# Designing a minibinder for a Leucobacter transcriptional regulator

The target is a helix-turn-helix transcriptional regulator from Leucobacter.

Target sequence: MTKTKSVAAIEIGRRIREARQKLGISREDLSELSEMETTSIGRIERGESSPAVQSIVRLAFALETDPGQFISGITPDAYAPPSHQLKVRDLIRQRREQFGNGG

Starting binder sequence: SLIALLEIAFELVEEIRKDAEDEDDIEILDIFEEDLKFMLKNAKSASEKGLKGIKKDVKEDIKELEEIKESVMEKKKNQ

A model of the two together, with the target as the first chain:
Amino acid sequence: MTKTKSVAAIEIGRRIREARQKLGISREDLSELSEMETTSIGRIERGESSPAVQSIVRLAFALETDPGQFISGITPDAYAPPSHQLKVRDLIRQRREQFGNGG
Amino acid sequence: SLIALLEIAFELVEEIRKDAEDEDDIEILDIFEEDLKFMLKNAKSASEKGLKGIKKDVKEDIKELEEIKESVMEKKKNQ
């Protein structure tokens, strides 16, 4: 298993976690509904692995939401490591403000 | 009990946060803390099955947090 801590993986995971929490269900509940393992769901929600398209679809149907919601607005630069003197903190802060991340 | 497990998990987050210097580690700790708060709120009204699921989630989180603690402590030793 490859750990991936891209800005995109973190944001996709946050959206999945938010959708699950809005339904008021545990990761164990989501595991049962999606037929995915809880450890895989946990890693996805924390941005530690990038979900395959099949995983996104399974989670979206289990959560009764549109799979496009999890990737909407994400651009390719969210996957590139910062090698152009961009500060990771500034990029993360900007995305949090745009998506209204209030915790 | 579930409440005792949640307290252990919250204390682990706080303990690790005191030594964490990587922004990635700090952000992951924030994610754990946010979900633990959700679990605590959800546990107050959960069914017996729901409580069992939350308990499994908290135990998994404690395991993951202990691995993160070891990683953070190893980074500090190598500084």

All structures and binding effects here are computed predictions, and none is an experimental measurement.

## 1. Variant I31A/D35E

With I31A/D35E, binding is expected to increase relative to the starting design. In binder helix 2, Ile31 rests against target Arg17 and Arg46, while the smaller alanine keeps only Arg46. Binder Asp35 forms salt bridges with target Arg20 and Arg27; the longer glutamate pairs with Arg27 and Arg46 as the binder shifts.

Less bulk beside a longer acid may suit this arginine cluster, though neither mutation is tested alone. This variant becomes the working design.

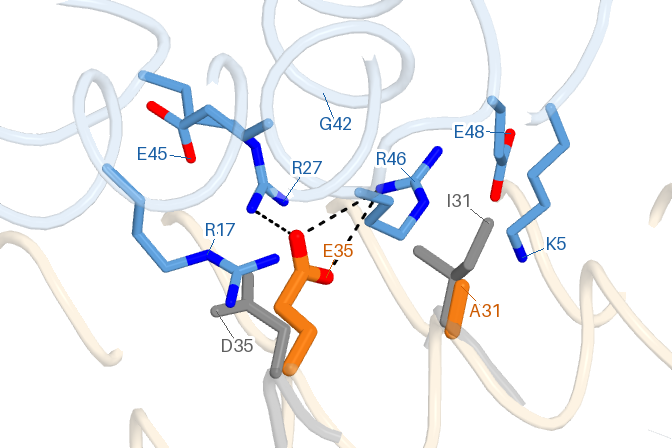
I31A/D35E near target Arg17, Arg27 and Arg46, with the old binder laid onto the new pose, old side chains gray, new ones orange and target residues blue. In every panel, a dashed line is a polar contact in that particular model; the discussion ignores those that don't recur across predictions.

## 2. Variant F38W/K52R

Variant F38W/K52R is predicted to be an improved binder. Binder Phe38, in helix 2, lies against target Arg17, Glu18 and Gln21, and tryptophan retains Arg17 and Glu18. Binder position 52, in helix 3, makes no lasting contact as lysine or arginine.

The broader ring may cover the surface better, but the contacts do not explain the gain. Both mutations are carried forward.

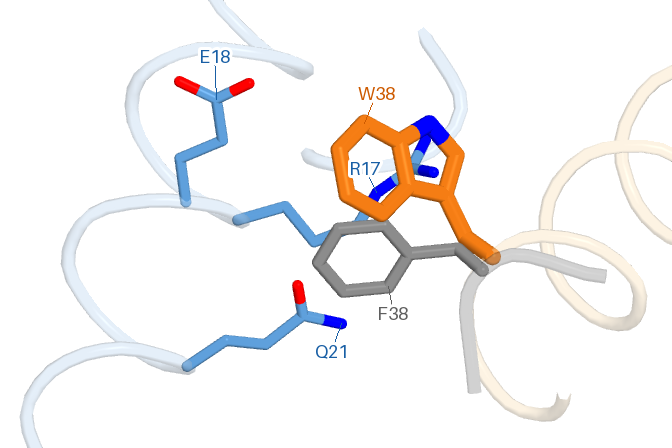
F38W beside target Arg17, Glu18 and Gln21.

## 3. Variant E35M/D57G

For E35M/D57G, the model expects binding to fall sharply. In the working design, binder Glu35 pairs with target Arg27 and Arg46, while Asp57 in helix 3 pairs with target Arg20 and hydrogen-bonds to the Arg27 backbone.

The variant cannot be placed reliably on the target. Removing acids that face arginines is a likely cause, and glycine may also loosen the helix. Neither mutation is kept.

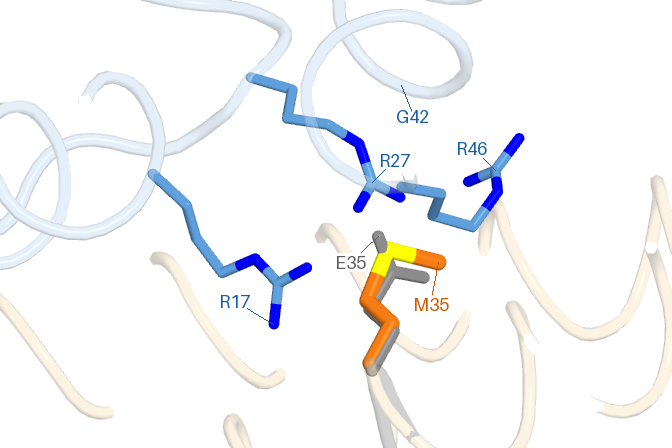
E35M laid onto the earlier pose, near target Arg27 and Arg46.

## 4. Variant N42Y/D61Q/E64T

The model says N42Y/D61Q/E64T greatly weakens the interface. Binder Asn42 hydrogen-bonds to target Gln21. On binder helix 3, Asp61 forms salt bridges with target Arg27 and Arg46, and Glu64 with Arg46.

No trustworthy arrangement emerges for the variant. Neutral glutamine and threonine cannot replace those charge pairs, which plausibly explains the loss, although the bulky tyrosine may contribute. The working design stands.

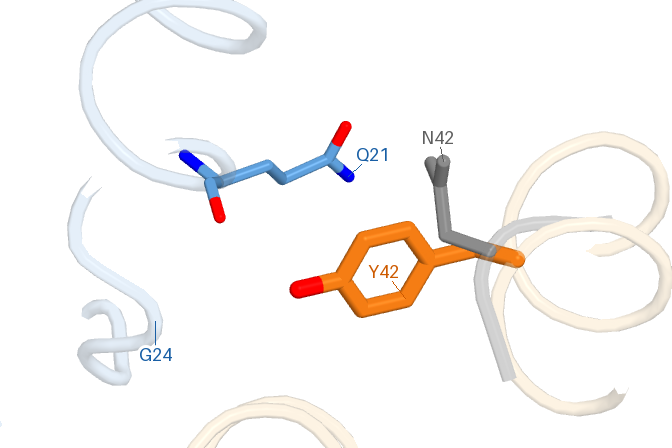
N42Y laid onto the earlier pose, beside target Gln21 and Gly24.

## 5. Variant E35D/E60Q

The E35D/E60Q variant is predicted to perform about on par with the working design. Shortening binder Glu35 preserves its salt bridge to target Arg27 but gives up Arg46. Binder Glu60 pairs with target Arg27 while sitting near the like-charged Glu28; glutamine only grazes target Thr39.

Losing attraction and repulsion together may roughly balance out, and position 35 appears to accept either acid here. The mutations are not adopted.

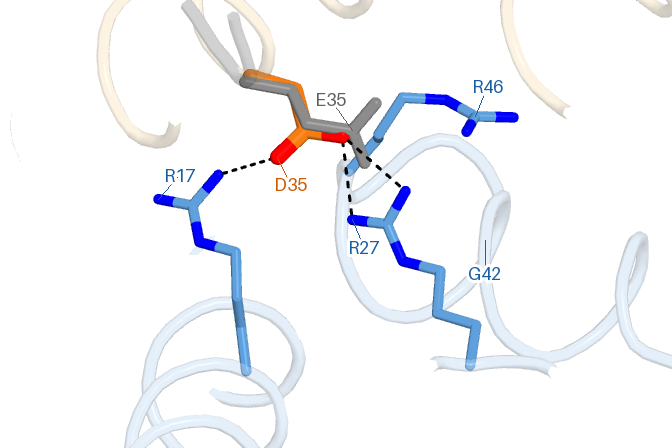
E35D among target Arg17, Arg27 and Arg46.

## 6. Variant E27Q/N42R/L51K

Following E27Q/N42R/L51K, the target is expected to be bound better than by the working design. Binder Glu27, in helix 2, only brushes the target's N-terminal loop. Glutamine instead hydrogen-bonds to target Lys5 and the Arg46 backbone, and leans on Ile10. At binder position 42, arginine trades a hydrogen bond with target Gln21 for one to the Gly24 backbone. Binder residue 51 has no stable contact before or after.

The binder shifts, and its Glu35 leaves target Arg46 for Arg17. New backbone bonds toward both ends of helix 2 may anchor it, though the credit cannot be divided. All three mutations enter the working design.

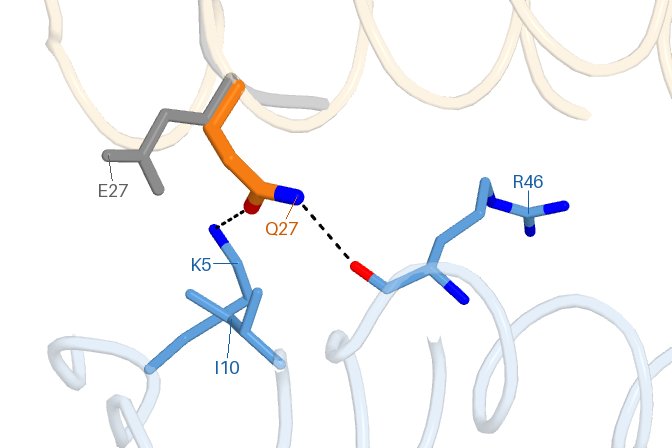
E27Q with target Lys5, Ile10 and Arg46, the old binder laid onto the new pose.

## 7. Variant I28T/E64R

With I28T/E64R, binding is expected to decrease steeply. Binder Ile28 sits against target Glu48, which threonine hardly reaches. Binder Glu64 pairs with target Arg43 and Arg46, whereas arginine merely skims target Thr39.

The binder moves, and its Gln27 loses the bond to the target backbone. Placing a positive charge beside arginines is probably costly. Both mutations are dropped.

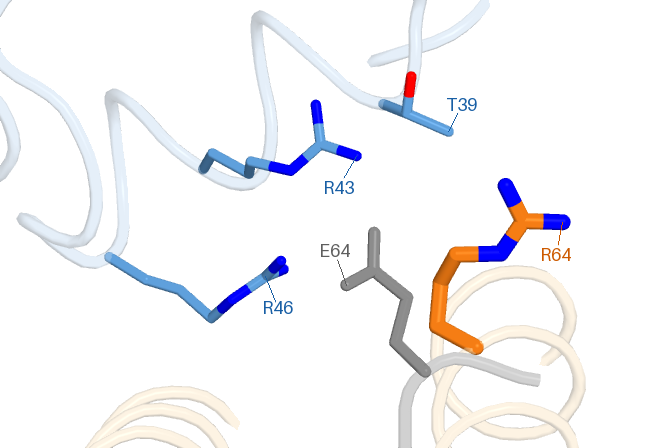
E64R near target Thr39, Arg43 and Arg46.

## 8. Variant A31I/E35Y

Variant A31I/E35Y is modelled as a severely compromised binder. Binder Ala31 touches target Arg46 and hydrogen-bonds through its backbone to Arg17. Binder Glu35 now forms salt bridges with target Arg17, Arg20 and Arg27.

The variant's placement is uncertain. Since the starting design accommodates Ile31, the likelier problem is a large, neutral tyrosine in this basic cluster. The working design is unchanged.

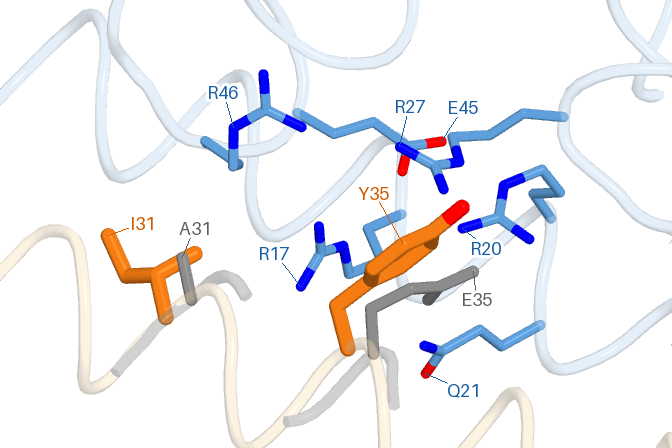
A31I/E35Y laid onto the earlier pose, near target Arg17, Arg20, Arg27 and Arg46.

## 9. Variant F32Y/E34K/E35Q

For F32Y/E34K/E35Q, the model expects binding to fall a long way. Binder Phe32 contacts target Arg46, Glu34 engages target Arg17 and Gln21, and Glu35 faces the arginine cluster.

No dependable complex is predicted. Reversing one acid and neutralizing its neighbor probably spoils the charge match, while the effect of the tyrosine hydroxyl cannot be separated. None of these mutations is retained.

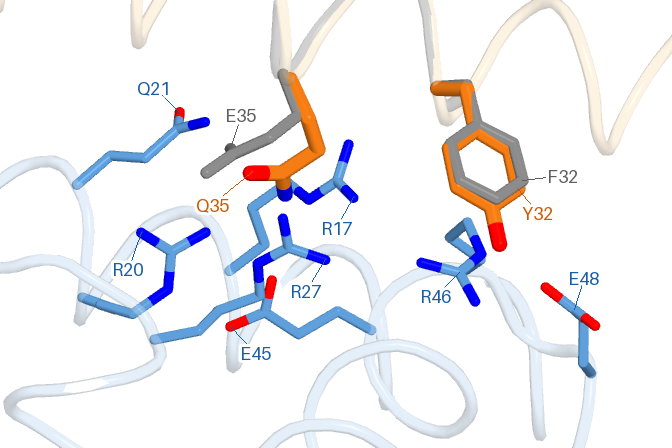
F32Y and E35Q laid onto the earlier pose, near target Arg17, Arg20, Arg27 and Arg46.

## 10. Variant F32L/K56I

The model says F32L/K56I weakens the interface substantially. Binder Phe32 lies against target Arg46, and Lys56 in binder helix 3 forms a salt bridge with target Glu28.

The new contacts cannot be assigned with confidence. Leucine lacks an aromatic face for arginine to rest on, and isoleucine has no charge, so either loss could matter. The variant is set aside.

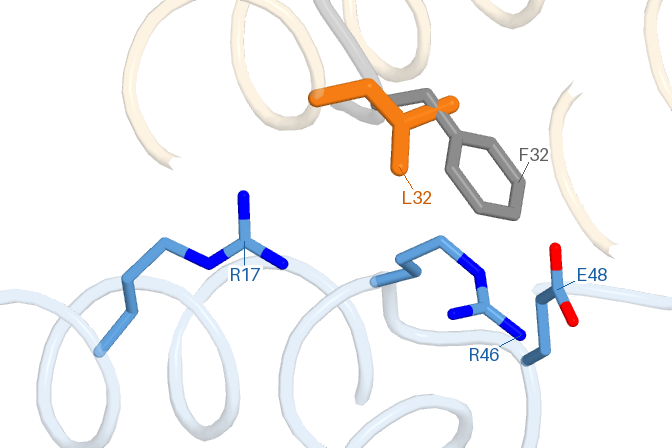
F32L with target Arg17, Arg46 and Glu48.

## 11. Variant I28L/K49I/K56R

The I28L/K49I/K56R variant is predicted to perform far worse than the working design. Binder residue 28 still meets target Glu48. In binder helix 3, however, Ile49 loses lysine's faint contact with target Asp29 and Glu32, and Arg56 fails to keep the salt bridge to target Glu28.

Detachment from this acidic patch may explain the result: preserving a charge need not preserve its contact. The working design stays.

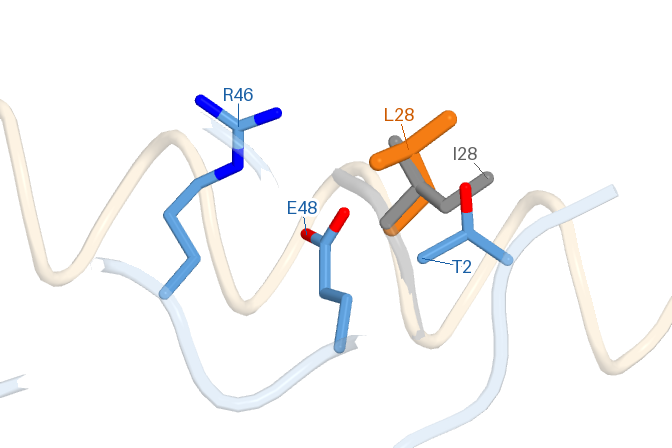
I28L near target Thr2, Arg46 and Glu48, the old binder laid onto the new pose.

## 12. Variant E34D/W38H

Following E34D/W38H, the target is expected to be bound much more weakly. Binder Asp34 loses glutamate's links to target Arg17 and Gln21, perhaps because it is too short. Binder Trp38 covers target Gln21 and Gly24, whereas the smaller histidine offers a hydrogen bond to Gln21.

The binder also shifts, suggesting that reach and bulk help seat helix 2. Neither mutation is carried forward.

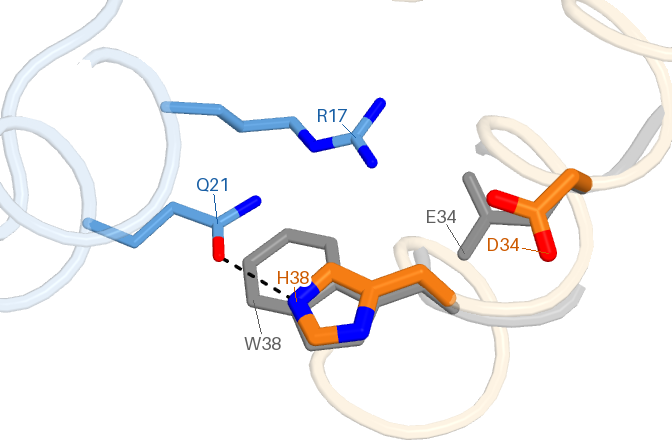
E34D/W38H beside target Arg17 and Gln21, the old binder laid onto the new pose.

## 13. Variant I28V/E35Q/R42F

With I28V/E35Q/R42F, binding is expected to decrease greatly. Binder Val28 keeps little of isoleucine's contact with target Glu48. Binder Gln35 hydrogen-bonds to target Arg27 and touches Arg46, but lacks glutamate's salt bridges. Binder Phe42 rests on target Gln21, giving up arginine's bond to Gly24.

In the shifted complex, these neutral contacts seem a poor exchange for those lost. The variant is discarded.

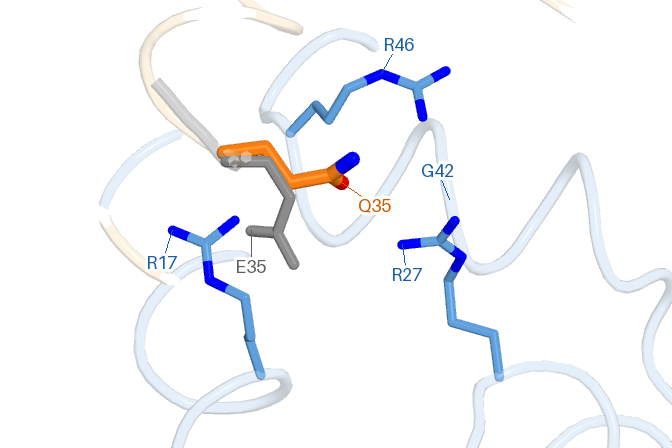
E35Q among target Arg17, Arg27 and Arg46, the old binder laid onto the new pose.

## 14. Variant E34F/E60M

For E34F/E60M, the model expects binding to drop heavily. Binder Glu34 bonds with target Arg17 and Gln21, and binder Glu60 hydrogen-bonds to target Thr39.

The model finds no convincing fit, plausibly because hydrophobic side chains cannot replace these polar links. Position 60 tolerates glutamine in variant 5, which tentatively points to position 34. Neither mutation is kept.

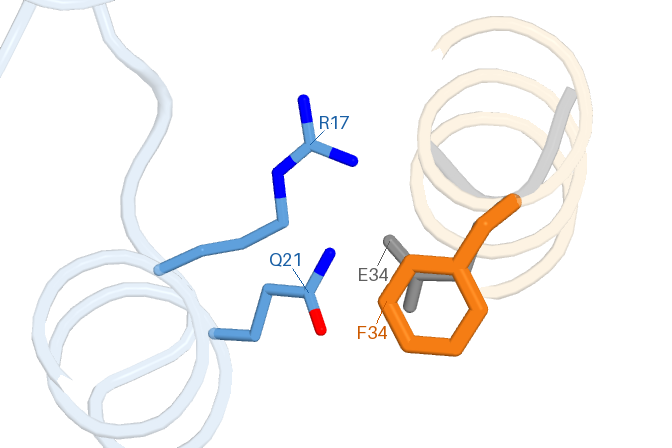
E34F laid onto the earlier pose, beside target Arg17 and Gln21.

## 15. Variant E34D/D57R

The model says E34D/D57R severely weakens the interface. Binder Glu34, the partner of target Arg17 and Gln21, is shortened again. Binder Asp57 pairs with target Arg27 and hydrogen-bonds to the backbone of Arg27 and Glu28.

How the variant docks is unresolved. Arginine probably repels target Arg27 and cannot accept backbone hydrogen bonds as aspartate does. The working design is retained.

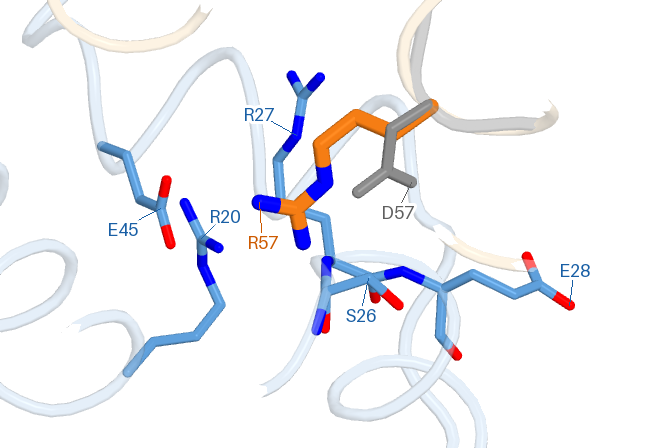
D57R laid onto the earlier pose, near target Arg20, Arg27 and Glu28.

## 16. Variant A31D/E34L

The A31D/E34L variant is predicted to perform much worse than the working design. Where binder Ala31 meets target Arg17 and Arg46, aspartate keeps Arg46 and gains a salt bridge to Lys5, but approaches the negative Glu48. Binder Leu34 loses glutamate's hold on target Arg17 and Gln21.

Repulsion and lost bonds apparently outweigh the new charge pair. These mutations are not adopted.

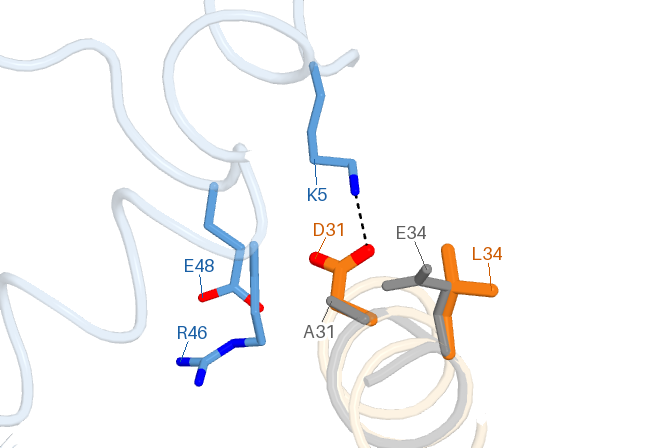
A31D/E34L with target Lys5, Arg46 and Glu48, the old binder laid onto the new pose.

## The final design and what the target wants

The best design is variant 6, which carries E27Q/I31A/D35E/F38W/N42R/L51K/K52R relative to the start. It is predicted to bind far better than the starting design, with a confidently modelled interface.

Final binder sequence: SLIALLEIAFELVEEIRKDAEDEDDIQILDAFEEELKWMLKRAKSASEKGKRGIKKDVKEDIKELEEIKESVMEKKKNQ

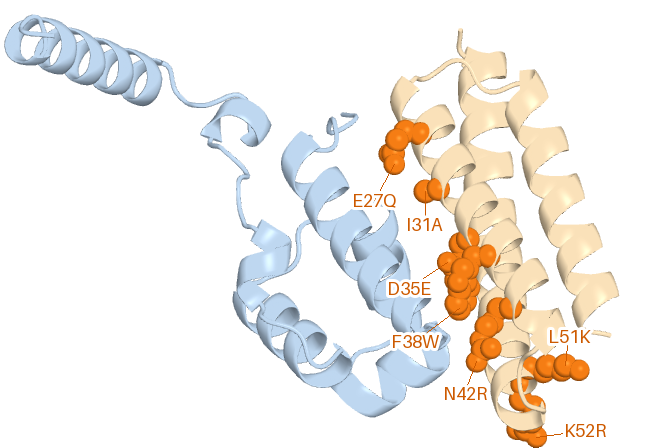
The final complex, with the target pale blue, the binder pale orange and side chains that differ from the start as orange spheres.

The predictions favor an acidic binder face against the target's arginines. On binder helix 2, Glu34 reaches target Arg17, and Glu35 engages Arg17, Arg20 and Arg27. On helix 3, Asp57, Asp61 and Glu64 together meet target Arg27, Arg43 and Arg46, while binder Lys56 complements target Glu28.

Around these charges, the favored binder has a small residue at 31, isoleucine at 28, aromatic rings at 32 and 38, and a polar residue at 60. Its Gln27 and Arg42 supply hydrogen bonds to the target backbone.

Because the mutations come in groups, these individual preferences remain inferences. Overall, the predictions argue against neutralizing or reversing the core acids, adding an acid at binder position 31 beside target Glu48, or assuming that conservative swaps such as E34D and K56R will preserve a contact.